The target is a calcium/calmodulin-dependent protein kinase type 1-like protein from Euteleostomi, possibly a single domain of it: GAFSEVVLAEEKATRKLVAIKCIAKKALEGKESSIENEIAVLHKIKHPNIVALDDIYESSTHLYLIMQLVSGGELFDRIVEKGFYTERDASALIRQILDAVKYLHRMGSVHRDLKPENLLYYSLDEDSKIMISDFGLSKIEGCGSVMATACGT

The starting design is a 64-residue minibinder: QKKEKIKFLIKFIKKIIKKLKKKNKKGRKYAKKLEKLLKKSNGDEDPLFDIIIKAFKMFHEANQ

Backbone model:
Amino acid sequence: GAFSEVVLAEEKATRKLVAIKCIAKKALEGKESSIENEIAVLHKIKHPNIVALDDIYESSTHLYLIMQLVSGGELFDRIVEKGFYTERDASALIRQILDAVKYLHRMGSVHRDLKPENLLYYSLDEDSKIMISDFGLSKIEGCGSVMATACGT
Amino acid sequence: QKKEKIKFLIKFIKKIIKKLKKKNKKGRKYAKKLEKLLKKSNGDEDPLFDIIIKAFKMFHEANQ
């Protein structure tokens, strides 16, 4: 949206690819304490199925959220493409999501609806784990998914 | 805890139903079938889990 975007970047110290969510401070007006609480919760989250917030930087006009990169695409796109979810595979997928949701509730995350678009595969591997993205940030108008399109072709 | 898990499962199934309704005639037929199954589940976890598995298969089939 007009107030946020997600870009692919390389962290110099580690050579690790990360996603950077850029949020205009203007989008945060009137929502500062609510967003601060959500970001504080996200910063504490350590769960294998939740996209991590690694670091936060600030300029006079923007917040920059340094986030774990995920590249496997949306769950439903993969269901369309592959279509051979065994009962075991579907059960494992749902359990990962439920475990992550249970963890978020215990961590005091404010209630919000988990959107199907926020269920992203970590990688293109067939056995990739599923990830919850952007949980807690939906209150920021124009806040997009952390899944970045690859750059540099 | 358990009540929140069931609410999530129901909401997840409803999202799949919504996607099926928008897809095509086959998807709308599958959506109606899933709605009936959801109503019959009486909010119990095991039937809801079975419905999700069926919904994945139906979603794939509707997109072929």

The site on the target includes a hydrophobic patch at F76, I79 and V80, a helical face bearing I94, I97, L98 and V101, and the stretch from D113 to L119. The binder meets it with helices 1 and 3. Residues mentioned up to position 64 are the binder's, and all higher numbers are the target's. Every structure and outcome here is computed, and real binding may differ.

The binder's E4 hydrogen-bonds to the target's H105, while F59, in helix 3, lies against F76, I79 and V80. Is E4Q/F59L worth synthesizing, judging by predicted binding?

Result: Likely so; predicted binding improves, and this design becomes the baseline. Q4 touches H105 without the hydrogen bond, and L59 keeps I79 and V80. The binder's N63 gains a hydrogen bond to the V80 backbone, and D50 no longer sits close to the like-charged E87. Smaller leucine may let helix 3 settle better, though either replacement could be responsible.

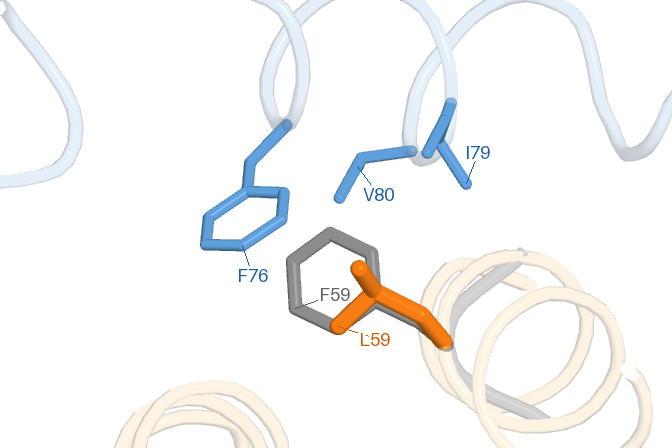
F59L beside the target's F76, I79 and V80, with the old side chain gray, the new one orange and target residues blue. These views use one predicted model apiece and draw its polar contacts as dashes; a bond that most other predictions lack is treated as absent in the text.

In helix 1, K5 touches the target's L98, and F8 contacts I97, L98, V101 and L114. If we introduce K5E/F8M, should we expect the binder to improve?

Result: Yes, improvement is expected, and both replacements join the baseline. E5 still touches L98, M8 keeps all but V101, and the binder's F12 now reaches L114, K115 and P116. Flexible methionine may fit the hydrophobic surface more easily, and glutamate may suit the nearby K102.

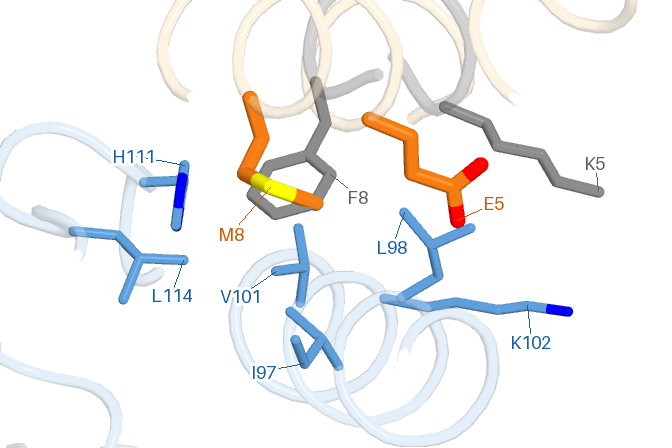
K5E/F8M with the target's I97, L98, V101, K102 and L114.

The binder's I16 rests on the target's F76, and I52 on I94. Would I16Q/I52A be a step backward?

Result: Yes, a large one in the prediction, so the baseline stands. The model cannot place this design reliably. Making one hydrophobic contact polar while shortening another may remove too much support.

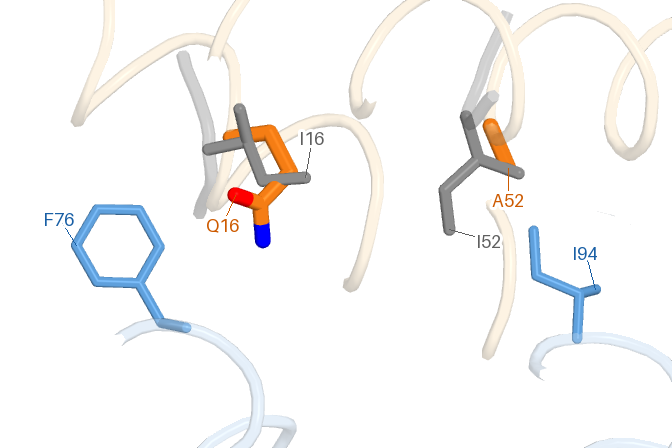
I16Q/I52A with the target's F76 and I94.

E5 lies against the target's L98, while K11 only grazes L114. Briefly, what does E5R/K11Y do to predicted binding?

Result: It is expected to impair it severely, and the baseline stays. No dependable pose emerges. Arginine may be repelled by the target's K102, but tyrosine's share cannot be separated here.

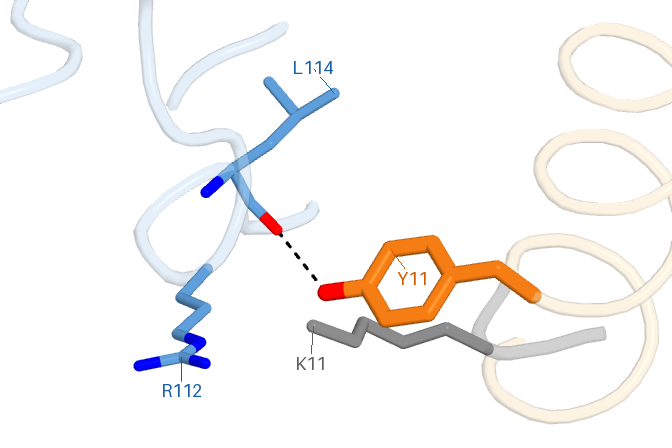
K11Y with the target's R112 and L114.

In helix 3, I52 contacts the target's I94, and L59 now meets F76, I79 and V80. If the binder carried I52M/L59E, would predicted binding get stronger?

Result: No, it is expected to weaken greatly, and we keep the baseline. The binder's placement becomes uncertain. Burying a charge against a hydrophobic patch is a plausible cause, since glutamate would give up water without gaining a partner.

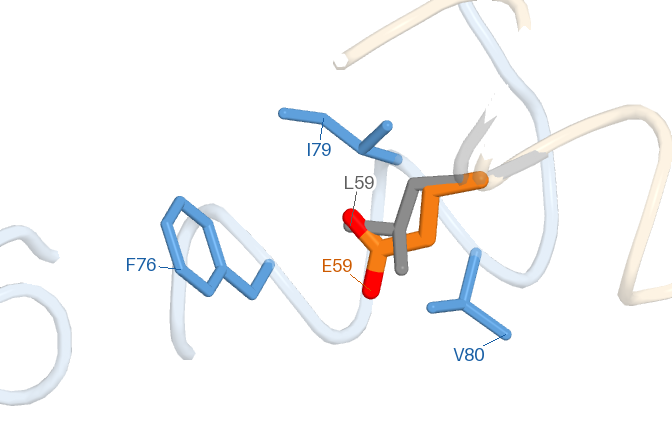
L59E, laid onto the earlier design's pose, with the target's F76, I79 and V80.

Return to E5, against the target's L98, and K11, at the edge of L114. How would modelled binding shift with E5A/K11S?

Result: It would likely weaken, so neither replacement is kept. A5 only brushes L98, V101 and K102, and S11 has no consistent contact. The binder's K15 also leaves F76, and I53 leaves E87. These short side chains probably lack the reach to support the interface.

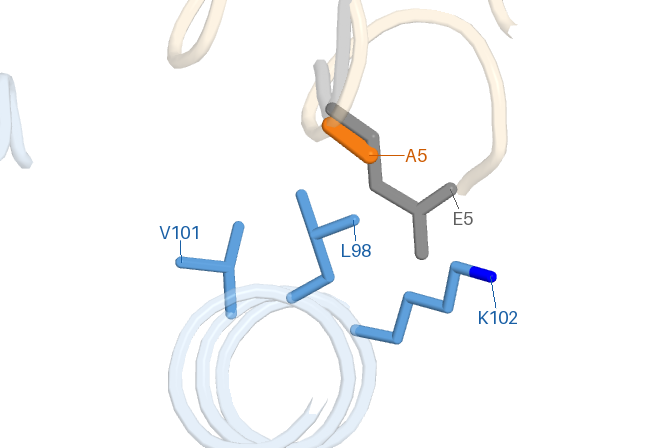
E5A with the target's L98, V101 and K102.

The binder's F49 spans the target's S91, I94, R95 and L98. Is F49W predicted to bind more tightly, and so worth synthesizing?

Result: No, predicted binding is far worse, and the baseline holds. The model finds no convincing arrangement for the complex. This lone replacement suggests that the larger indole ring does not fit where phenylalanine does.

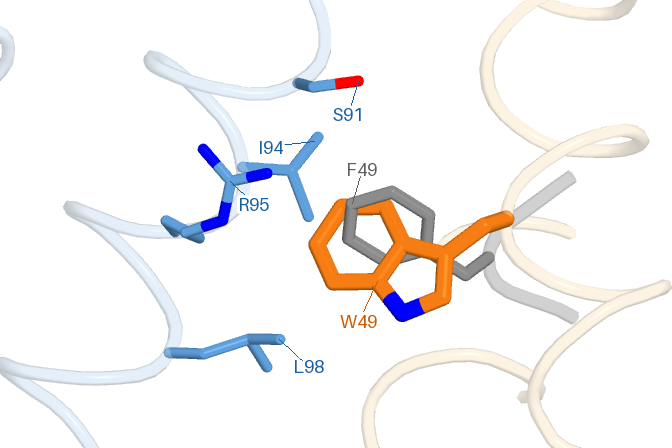
F49W with the target's S91, I94, R95 and L98.

F12, in helix 1, contacts the target's L114, K115, P116 and L119. If we introduce F12L, should we expect improvement?

Result: Yes, the prediction improves, and L12 enters the baseline. Leucine trades those contacts for I97, while the binder's M8 reaches V101. A smaller hydrophobic side chain may let helix 1 sit more snugly, so fit seems to matter more than how many residues are touched.

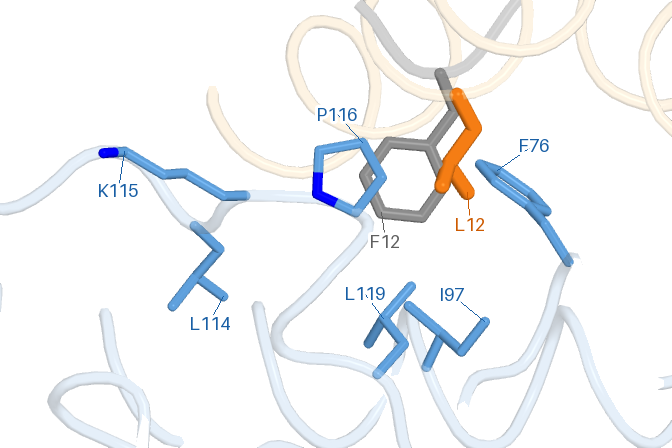
F12L with the target's I97, L114, K115, P116 and L119.

The binder's K19 lies against the target's F76, and F49 covers S91, I94 and R95. Would K19A/F49A be a step backward?

Result: Yes, modelled binding worsens sharply, and the baseline remains. A19 loses regular contact, A49 only skims I94, and the binder's H60 loses its hydrogen bond to the V80 backbone. Both helices give up nonpolar surface, including lysine's hydrocarbon stem, which probably loosens the fit.

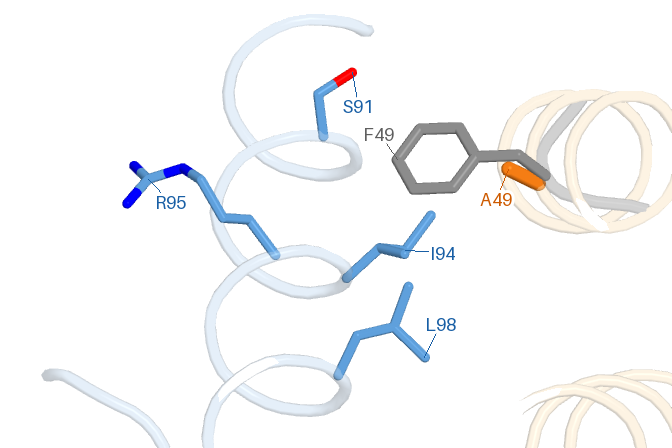
F49A with the target's S91, I94, R95 and L98.

L12 touches the target's I97, and K19 touches F76. Briefly, what about L12K/K19Q and computed binding?

Result: The prediction is a severe impairment, leaving the baseline in place. No trustworthy pose is found. Lysine at 12 would put a charge in hydrophobic surroundings, a likely penalty, although Q19 may contribute.

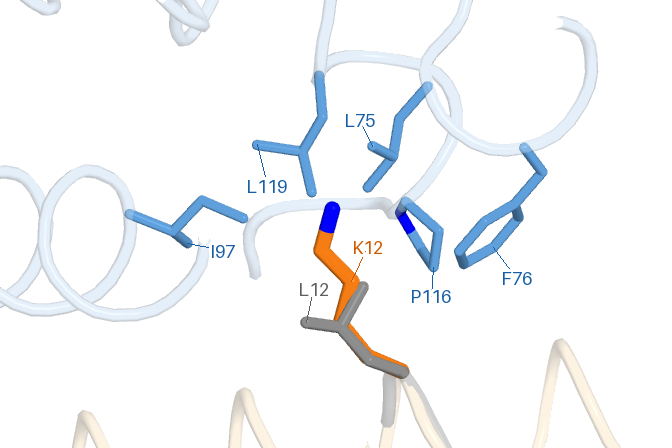
L12K, laid onto the earlier design's pose, with the target's L75, F76, I97, P116 and L119.

In the current baseline, K11 forms a salt bridge with the target's D113 and a hydrogen bond to the L114 backbone, while F49 covers S91, I94 and R95. If the binder carried K11Y/F49I, would modelled binding get stronger?

Result: No, it is expected to stay about the same, and we retain the baseline. Y11 loses the salt bridge but keeps the hydrogen bond, and I49 holds I94 and R95. The binder's E45 and D46 gain salt bridges to R95, which may offset the losses.

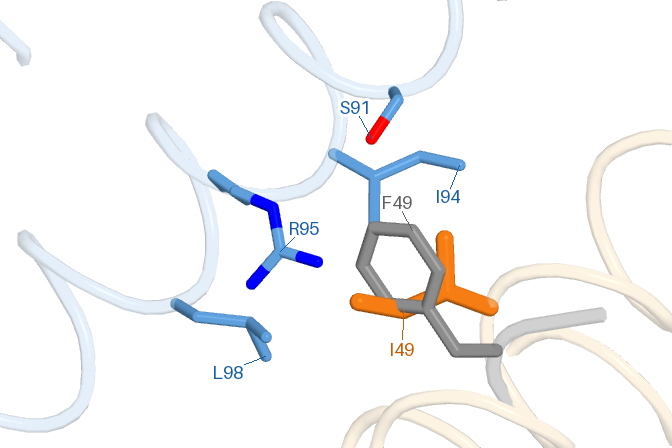
F49I with the target's S91, I94, R95 and L98.

The binder's L9 rests on the target's L98, and K57 just reaches E87. How would predicted binding shift with L9V/K57S?

Result: It would likely weaken a great deal, so the baseline is unchanged. V9 still touches L98, and S57 has no lasting contact. Such small contact changes do not explain the drop, though both new residues favor helices less than the old ones.

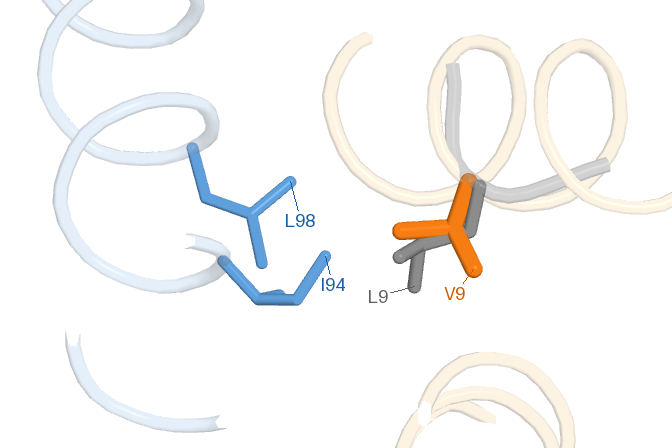
L9V with the target's I94 and L98.

Now take E5, against the target's L98, by itself. Is E5A worth synthesizing, going by its computed binding?

Result: No, it is predicted to bind far worse, and E5 stays. Alanine makes only glancing contact with L98. Glutamate's reach, its charge near K102, or both may matter, although no salt bridge is seen.

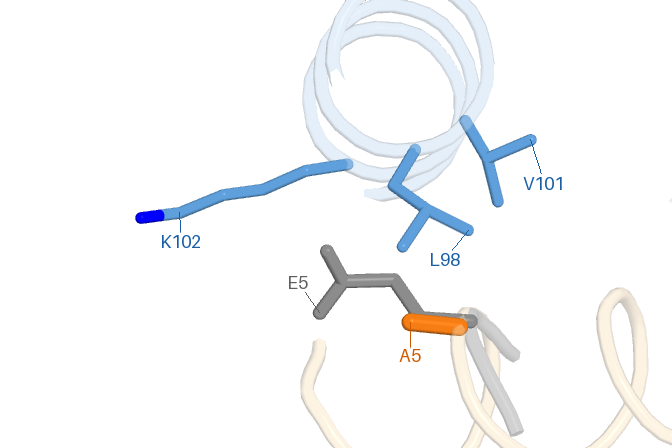
E5A with the target's L98, V101 and K102.

I16 touches the target's F76, while H60 hydrogen-bonds to the backbone of I79, V80 and G83. If we introduce I16M/H60E, should we expect improvement?

Result: No, expect a steep decline, and the baseline stands. M16 keeps F76, but E60 lies against G83 and F84 without those hydrogen bonds, and the binder's L59 loses F76 and V80. Histidine can donate hydrogen bonds to backbone carbonyls and charged glutamate cannot, which may explain much of the loss.

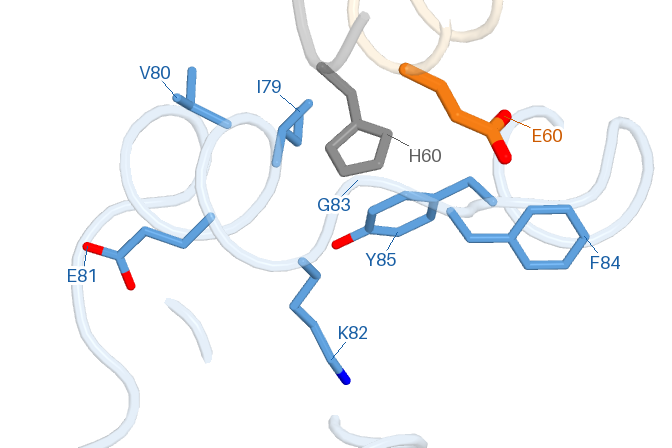
H60E with the target's I79 through Y85.

F49 contacts the target's S91, I94 and R95, and L59 contacts F76, I79 and V80. Would F49D/L59M be a step backward?

Result: Yes, predicted binding worsens, and neither replacement is adopted. D49 finds no stable partner despite the nearby R95. M59 loses V80, and the binder's H60 loses its hydrogen bonds to I79 and V80. Lost hydrophobic cover at 49 and a shift at the end of helix 3 could both contribute.

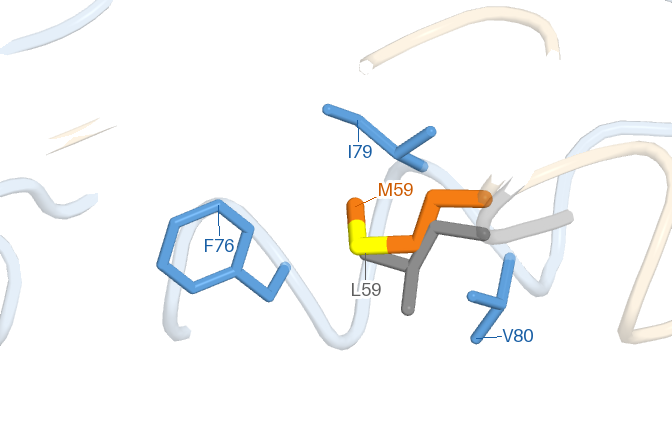
L59M with the target's F76, I79 and V80.

E5 touches the target's L98, and N63 rests on V80 and hydrogen-bonds to its backbone. Briefly, what is E5W/N63Y expected to do to binding?

Result: Computed binding suffers badly, so the baseline stays. W5 contacts L98 and K102, and Y63 touches V80 without the hydrogen bond. The added aromatic surface apparently cannot make up for the lost charge and hydrogen bond.

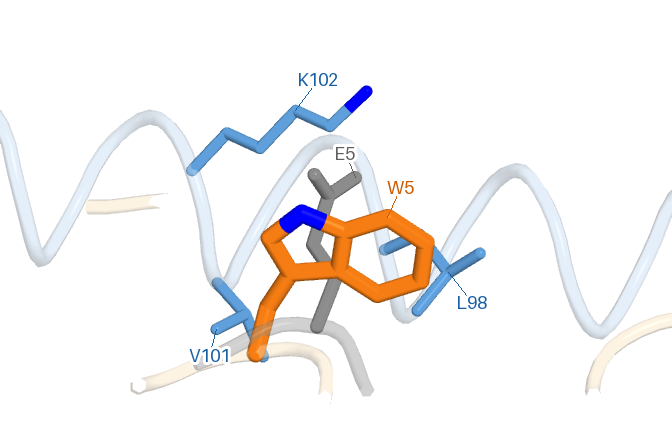
E5W with the target's L98, V101 and K102.

The binder's I16 contacts the target's F76, and I53 contacts E87. If the binder carried I16A/I53V, would computed binding get stronger?

Result: Yes, it is predicted to get stronger, and this becomes the baseline. A16 only brushes F76, V53 keeps E87, and the binder's K57 gains F84, while H60 loses its hydrogen bond to I79. The contacts do not clearly explain the gain, though trimming either side chain might ease crowding.

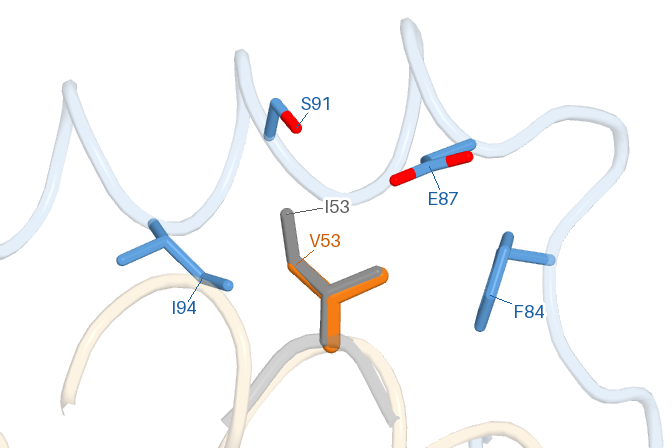
I53V with the target's F84, E87, S91 and I94.

That design is the best overall, carrying E4Q/K5E/F8M/F12L/I16A/I53V/F59L, with a confidently modelled interface and far better predicted binding than the start: QKKQEIKMLIKLIKKAIKKLKKKNKKGRKYAKKLEKLLKKSNGDEDPLFDIIVKAFKMLHEANQ

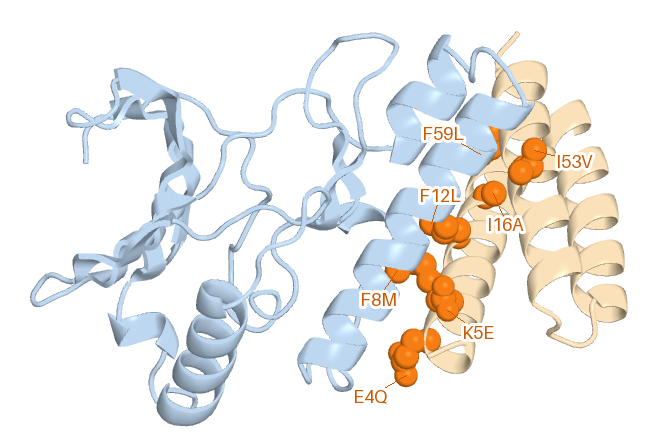
The whole final complex, with the target pale blue, the binder pale orange and side chains that differ from the start as orange spheres.

What does this target want? The predictions favor medium-sized hydrophobic side chains along helix 1: M8 against the target's I97, L98, V101 and L114, L9 against L98, and L12, which ends up against F76 and P116. Position 16 can be as small as alanine. Around them, they favor the binder's E5 beside L98, with K11 and K15 forming salt bridges to D113 and E117, and K19 lying on F76.

On helix 3, the predictions favor F49 and I52 over the target's I94, with isoleucine at 49 tolerated alongside K11Y. F56 and L59 cover the patch around F76 and I79, V53 sits by E87, and H60 and N63 supply hydrogen bonds to the backbone around V80.

The clearest changes to avoid are tryptophan at binder position 49 and alanine at 5, each costly in the predictions on its own. Paired replacements also argue, less directly, against charges at 12, 49 or 59, against shrinking 9, 49 or 52 too far, and against giving up the hydrogen bonds at 60 and 63.